The target is a NIF system FeS cluster assembly NifU N-terminal domain-containing protein from the Bacteroidota/Chlorobiota group, possibly just one domain of it.

Target sequence: MDETLFNDLNQMKQTEEDILRNIGYSDKALSMLAKHLNFGEMDNPDITLKYQSSCSDVLILYLKYDKERILDAKYEYIGCIGLEAAASALTEMIKGKTLQDALKINFQDVLSFLEGIPQSKYECIHLALTTLKEGIKIYENK

Starting design, a 65-residue minibinder: GIPPEVERILEKYGIEYEEDPDGDPNEPPNYDIPVYLKMTIFERYILEEWWEAVVARRRERRARR

The two are predicted to dock like this:
């Protein structure tokens, strides 16, 4: 690789961010993705919620719950960066909420929290919300 | 073939890939999540766009059978 091409690759960080912004990722979404916000397994979770979509995407939510409020939330996933962004946002939004208040979070709430992601990734928000809502329903009915 | 930018990313992270045009279009990409998380957001975007093209080609081939 010649020196000129190598220097262009080292300078592409800002250009790469511009490409991602042009396809619809907000600065907030990119910041959360860069940090892997809330990603990871939780030690001794009080509630574990799992959902697998028909396209083989998987989301697992881990909640620390004191029988009144969600104290902490983390996630693991199989899927795209859109799913990571949606899961990072949702896990952050539910901290401090009762389960009933968490159930009130809708698509527009998550999209607004993210300040935008590509429209092609909107289904990732639905997957995250399905995981949360169906999981809470199962948890409360056991 | 595999686009040069995708090949470079796969090599950078030690990910082995063999083309399988008859593969299951619902098969997820075969790479380790901890390795995937070490990639930049842009590298992940490039791989995701490529994999969607792989899936689309696999679906087209199955539709012709």

On the target, the site includes a greasy helical patch (Ile19, Leu20, Ile23, Leu33, Ala34), a loop carrying His36 and Phe39, and a stretch from Glu76 to Ile81, with charged Glu16, Glu84 and Lys121 nearby. The binder initially meets it with Leu37 from helix 2 and with Ile41, Phe42, Arg44, Tyr45, Glu48 and Glu52 from helix 3. All structures and binding effects here, however plausible, are computed and have not been measured. Each round changes the working design, the best binder so far.

## Round 1: I41V + E48S

I41V + E48S comes out ahead in the prediction and becomes the working design. The binder's smaller Val41 still touches target Leu20, Leu33 and Ala34, but no longer Leu30. Ser48 keeps glutamate's contact with target Cys80 while letting go of Ile81, as does binder Arg44. The pose shifts, and binder Asn26 and Tyr36 gain hydrogen bonds to target Ser56 and Tyr77, respectively. Shorter side chains may let the binder settle differently, though neither change can be credited alone.

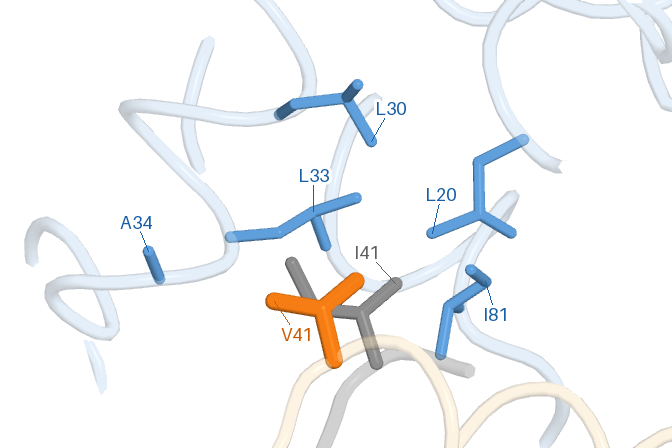
I41V near target Leu20, Leu30, Leu33 and Ala34, with the old side chain gray, the new one orange and target residues blue. In every panel, a dashed line is a polar contact in that particular model; the description keeps to bonds found in a majority of the models.

## Round 2: R44E + Y45R

R44E + Y45R brings a large predicted loss, with no reliable pose. In the working design, Arg44 forms a salt bridge with target Glu84 and hydrogen-bonds to His36 and the Leu33 backbone, while Tyr45 lies against target Leu20, Ile23 and Ile81. An acid facing an acid, or a charge on a greasy patch, could each account for the result.

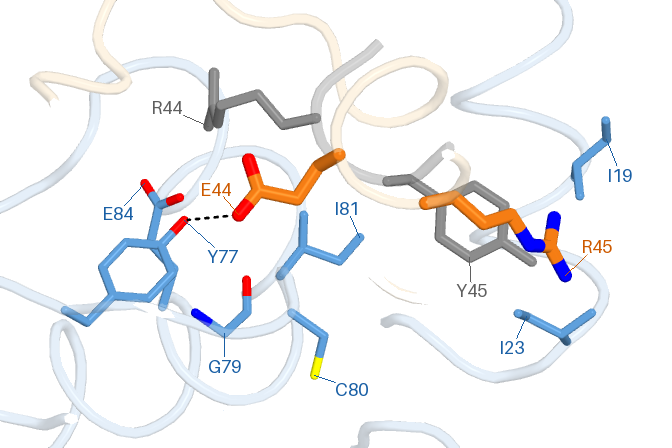
R44E + Y45R, with target Ile23, Ile81 and Glu84 among the residues drawn.

## Round 3: Y31V + Y45L

The calculation strongly disfavors Y31V + Y45L and finds no convincing placement. Binder Tyr31, in a loop, has no lasting target contact, so suspicion falls on Tyr45. Leucine is hydrophobic too, but may lack the reach to span target Leu20, Ile23 and Ile81.

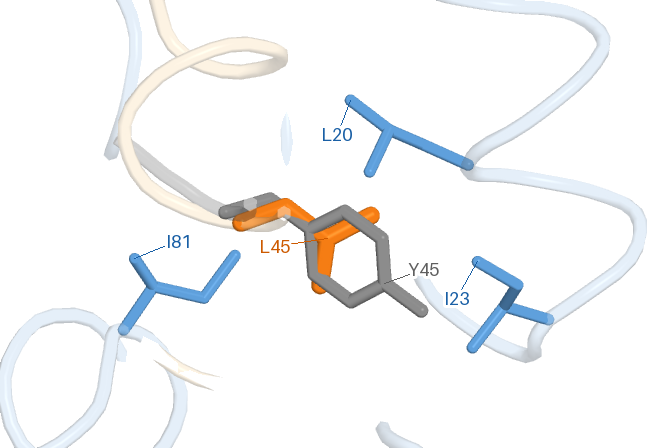
Y45L beside target Leu20, Ile23 and Ile81.

## Round 4: P28L + F42N

With P28L + F42N, the modelled interface deteriorates sharply and the pose becomes uncertain. The binder's loop residue Pro28 rests on target Ile78, and Phe42 covers target Glu16, Ile19 and Leu20. Small, polar asparagine is a poor substitute for that ring, though losing proline's rigidity may contribute.

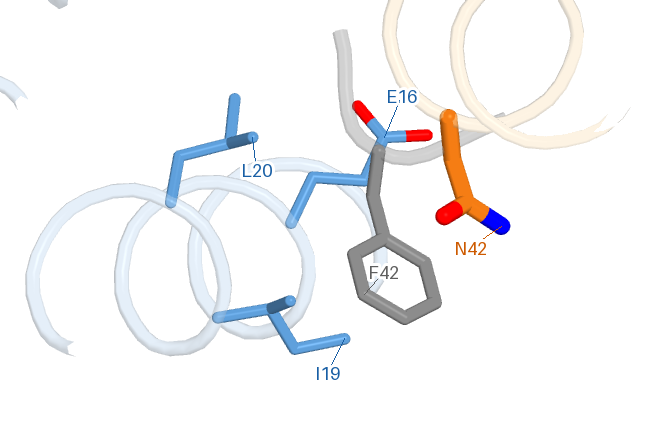
F42N facing target Glu16, Ile19 and Leu20.

## Round 5: E52Q

E52Q leaves the prediction about level, so the working design stands. On helix 3, the salt bridge to target Lys121 becomes a hydrogen bond. A neutral polar group of the same length apparently serves about as well as the charge.

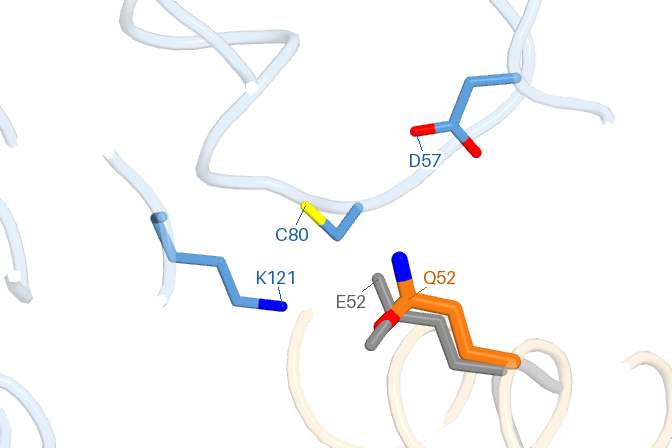
E52Q with target Asp57, Cys80 and Lys121.

## Round 6: V41L

V41L is predicted to weaken binding greatly. Leucine retains contact with target Leu20 and Leu33 but misses Ala34, and neighboring binder Phe42 comes off Leu20. Binder Asn26 and Arg59 lose their hydrogen bonds to target Ser56, despite new loop contacts with target Gln52 and Ile78. Shape may be the issue: valine and the original isoleucine both branch next to the backbone, whereas leucine branches farther out.

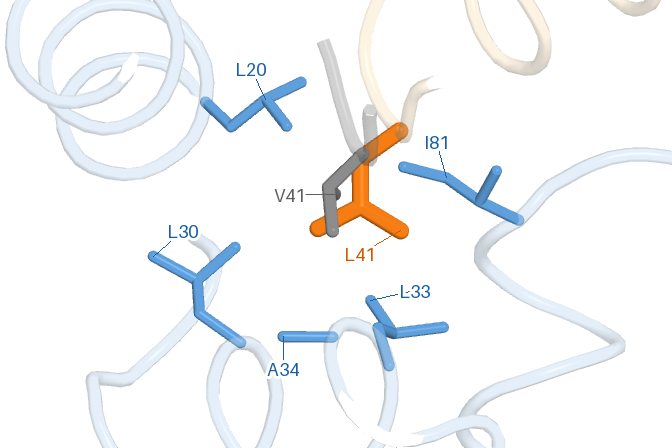
V41L among target Leu20, Leu30, Leu33 and Ala34.

## Round 7: S48A + E49R

S48A + E49R falls behind in the prediction. Ala48 touches target Cys80 just as serine does, but Arg49 gives up the salt bridge to target Lys121 and finds no stable partner. Binder Arg59 also leaves target Cys55. Reversing a charge near the lysine is the likelier cause.

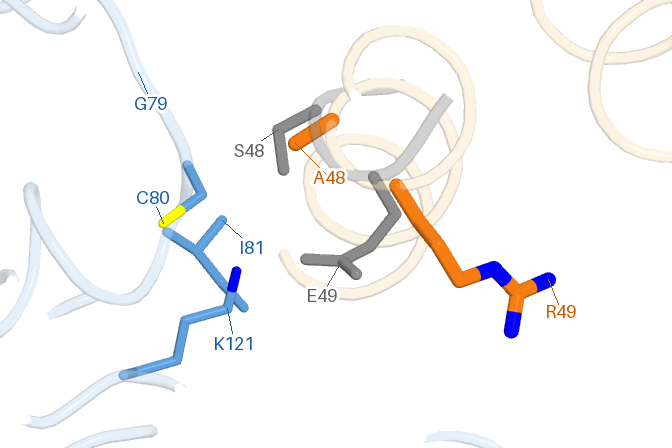
S48A + E49R near target Cys80, Ile81 and Lys121.

## Round 8: I33V + Y36L + L37K

The modelled interface improves with I33V + Y36L + L37K, and these helix 2 changes are kept. Val33 nestles against target Phe39 and Glu76, which isoleucine only grazes. Leu36 trades tyrosine's hydrogen bonds to target Tyr77 and Glu84 for contact with Phe39. Lys37 preserves the packing on target His36 and Phe39 and adds hydrogen bonds involving its own backbone and that of Phe39, the former with His36.

There are apparent costs: Lys37 sits near the like-charged target Lys74, and binder Arg44 parts from His36. A closer fit around Phe39 may outweigh them.

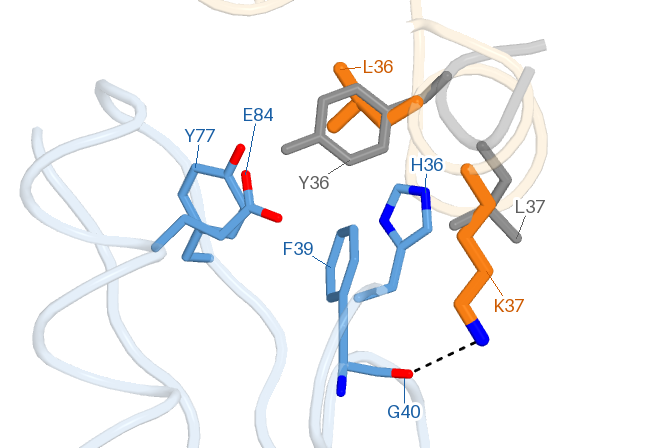
Y36L + L37K with target His36, Phe39, Tyr77 and Glu84.

## Round 9: R44Q

R44Q alone produces a large predicted loss. Arginine reaches both target Glu84 and the Leu33 backbone, whereas the shorter, neutral glutamine only brushes target His36, Tyr77, Ile81 and Glu84. Binder Lys37 also loses its backbone hydrogen bond to His36, though Asn26 gains one to target Ser56. Position 44 seems to need arginine's length and charge.

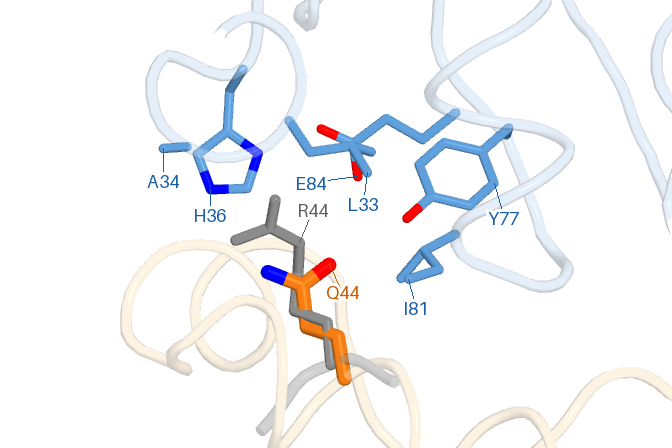
R44Q amid target Leu33, His36, Tyr77 and Glu84.

## Round 10: N30P

N30P is favored by the calculation and joins the working design. Neither residue at this loop position holds on to the target, and binder Asn26 even loses a hydrogen bond to target Ser56. The contacts do not explain the gain; proline may stiffen the loop in a useful shape.

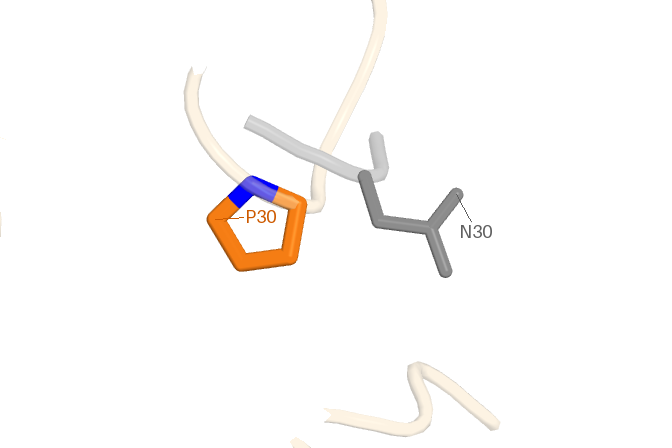
N30P, with no target residue close enough to draw.

## Round 11: D32P + K37R + V55A

D32P + K37R + V55A is predicted to weaken binding. Pro32 and Ala55 give up faint contacts with target Ile78 and Ser56, respectively. Arg37 behaves much like lysine and hydrogen-bonds to the target's Phe39 backbone, while binder Arg44 regains a bond to His36. Nothing here clearly explains the loss, although another proline could strain the binder's loop.

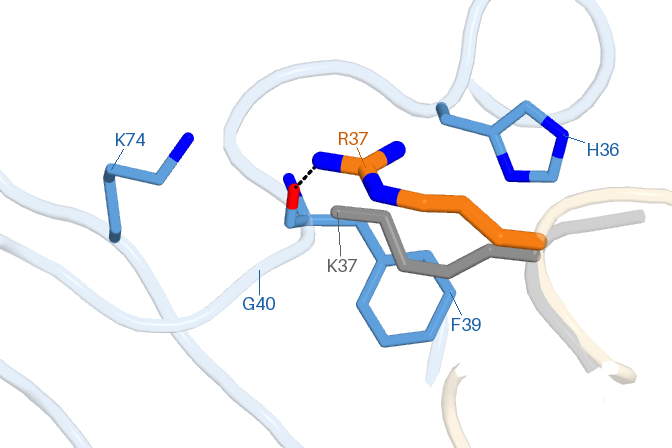
K37R beside target His36, Phe39 and Lys74.

## Round 12: P29S + M39E

P29S + M39E comes out far behind in the prediction, without a trustworthy pose. In the working design's loops, Pro29 leans on target Ile78 and Met39 skims target His36. Both replacements are more polar, and giving up nonpolar contact with Ile78 is one possible cause.

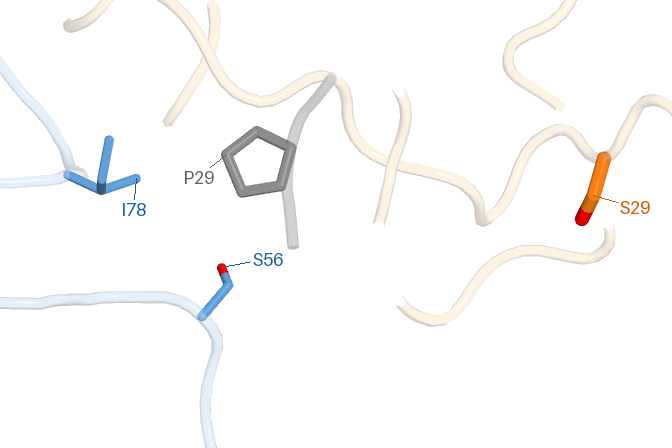
P29S laid onto the earlier design's pose, near target Ser56 and Ile78.

## Round 13: F42R + R44M + E49D

The calculation heavily disfavors F42R + R44M + E49D, leaving the binder's position unresolved. Arg42 brings charge to the patch around target Ile19 and Leu20, Met44 cannot form a salt bridge with Glu84, and Asp49 has less reach toward Lys121. Given round 9, removing Arg44 might be enough by itself.

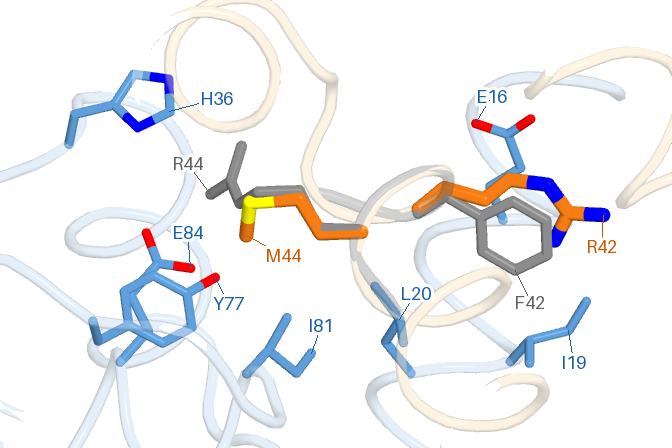
R44M + F42R laid onto the earlier design's pose, with target Ile19, Leu20, His36 and Glu84.

## Round 14: P29R + F42Y

P29R + F42Y gives a predicted loss. Arg29 still touches target Ile78 and adds a hydrogen bond to the Tyr77 backbone, and Tyr42 has the same partners as phenylalanine. Elsewhere, binder Val33 leaves target Glu76 and binder Glu52 approaches the like-charged Asp57, while Arg44 and Arg59 gain contacts. Those shifts, or a hydroxyl beside a greasy patch, could be responsible.

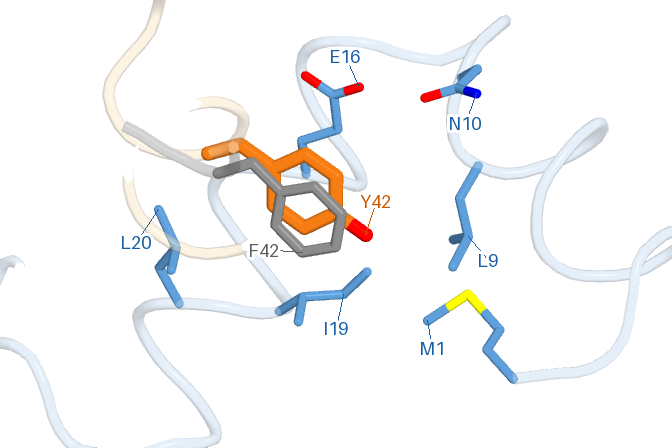
F42Y against target Glu16, Ile19 and Leu20.

## Round 15: V33M + K37L + E49Y

The modelled interface deteriorates with V33M + K37L + E49Y. Met33 swaps target Ile78 for Tyr77, which binder Leu36 stops touching. Leu37 stays against target His36 and Phe39. Tyr49 abandons the salt bridge to target Lys121, a loss shared with round 7 and a plausible contributor.

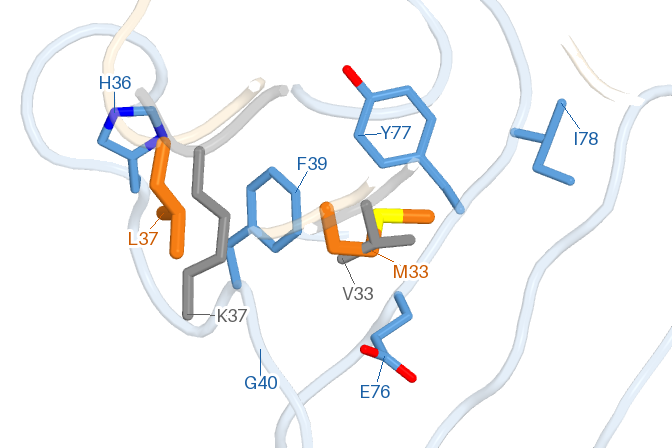
V33M + K37L with target His36, Phe39, Tyr77 and Ile78.

## Round 16: D32E + E52D

D32E + E52D is disfavored by the calculation. Glu32 drops a marginal contact with target Ile78, and the shorter Asp52 no longer engages target Lys121. Alongside the tolerated glutamine of round 5, this suggests that reach matters more than charge at position 52.

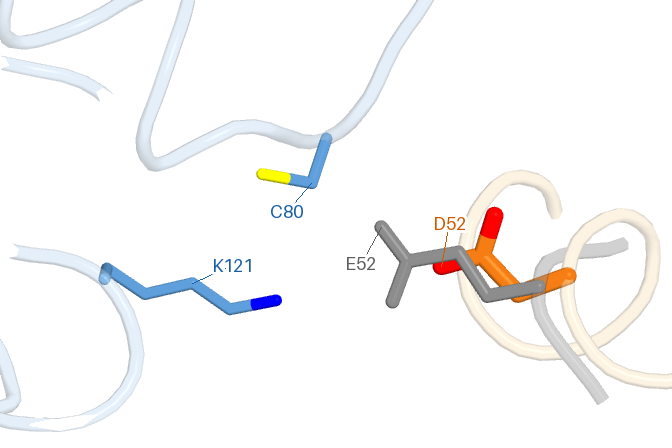
E52D near target Cys80 and Lys121.

## Round 17: P29M + Y31V + V55A

P29M + Y31V + V55A is predicted to strengthen binding and is carried forward. Met29 maintains contact with target Ile78, Val31 only grazes it, and Ala55 withdraws from target Ser56. Around them, binder Pro28 gains target Val58, Leu36 moves from target Phe39 to Ile78, and Lys37 packs against His36. A better-seated loop may explain the gain. Y31V is evidently tolerable here, which strengthens the case against Y45L in round 3.

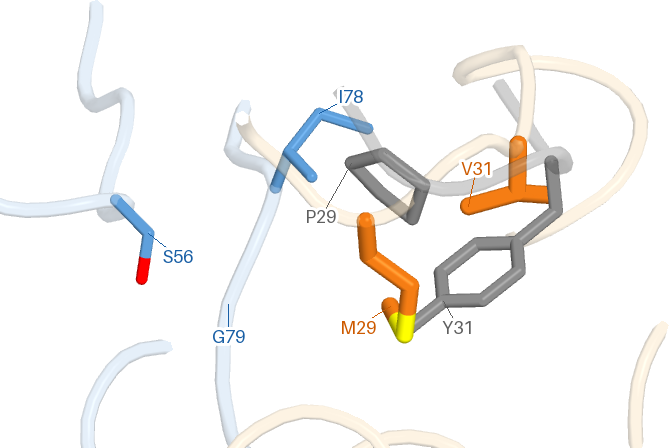
P29M + Y31V near target Ser56, Ile78 and Gly79.

## Round 18: F42L + R44E + W51Y

F42L + R44E + W51Y leads to a large predicted loss and no dependable pose. Leu42 offers less surface to target Ile19 and Leu20, and Glu44 again replaces target Glu84's positive partner with an acid. Binder Trp51 has only a glancing contact with target Ser56, making it the weaker suspect.

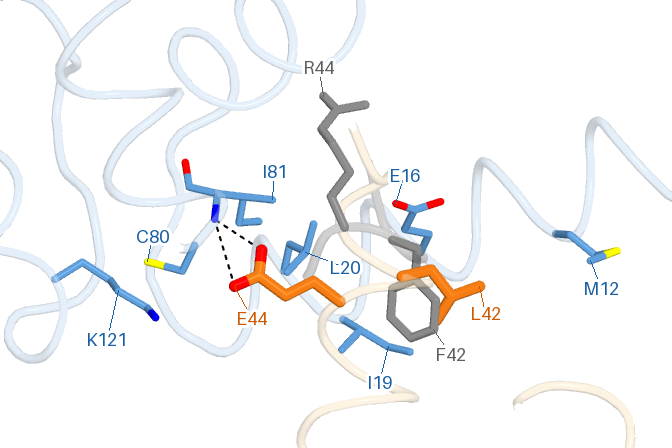
R44E + F42L with target Glu16, Ile19, Leu20 and Ile81 among the residues drawn.

## The final design

The best design comes from round 17 and is far ahead of the start in the prediction, with a confidently modelled interface. It carries P29M + N30P + Y31V + I33V + Y36L + L37K + I41V + E48S + V55A.

Final sequence: GIPPEVERILEKYGIEYEEDPDGDPNEPMPVDVPVLKKMTVFERYILSEWWEAVAARRRERRARR

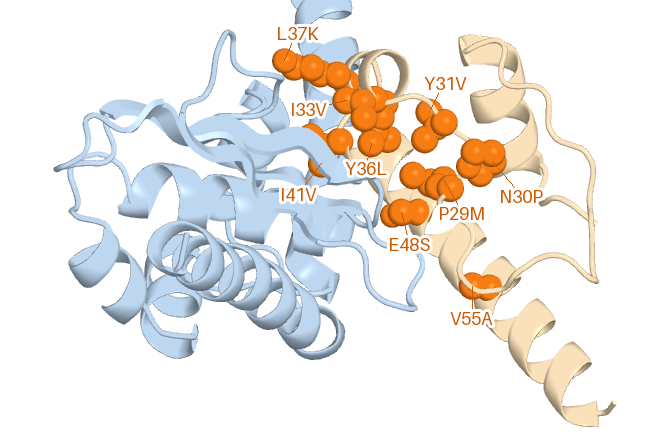
The whole final complex, with the target pale blue, the binder pale orange and side chains that differ from the start as orange spheres.

## What this target wants

The predictions favor a mostly hydrophobic face on binder helix 3: compact Val41 against target Leu33 and Ala34, Phe42 over Ile19 and Leu20, and Tyr45 across Leu20, Ile23 and Ile81. Every variant replacing either ring falls behind, although each includes other changes. Small Ser48 fits beside target Cys80.

Among polar contacts, the clearest preference is for Arg44, linking target Glu84 and the Leu33 backbone. Target Lys121 appears best served by Glu49 and a long polar residue at 52, either glutamate or glutamine.

On helix 2, the calculation favors Val33, Leu36 and Lys37 as a set, covering target His36, Phe39 and Glu76 through Ile78. In the preceding loop it favors proline at 30, and accepts proline or methionine at 29 against Ile78.

The changes to avoid, by these predictions, are leucine at 41, replacing Arg44, small or charged substitutes for the rings at 42 and 45, and side chains at 49 or 52 that lose touch with Lys121.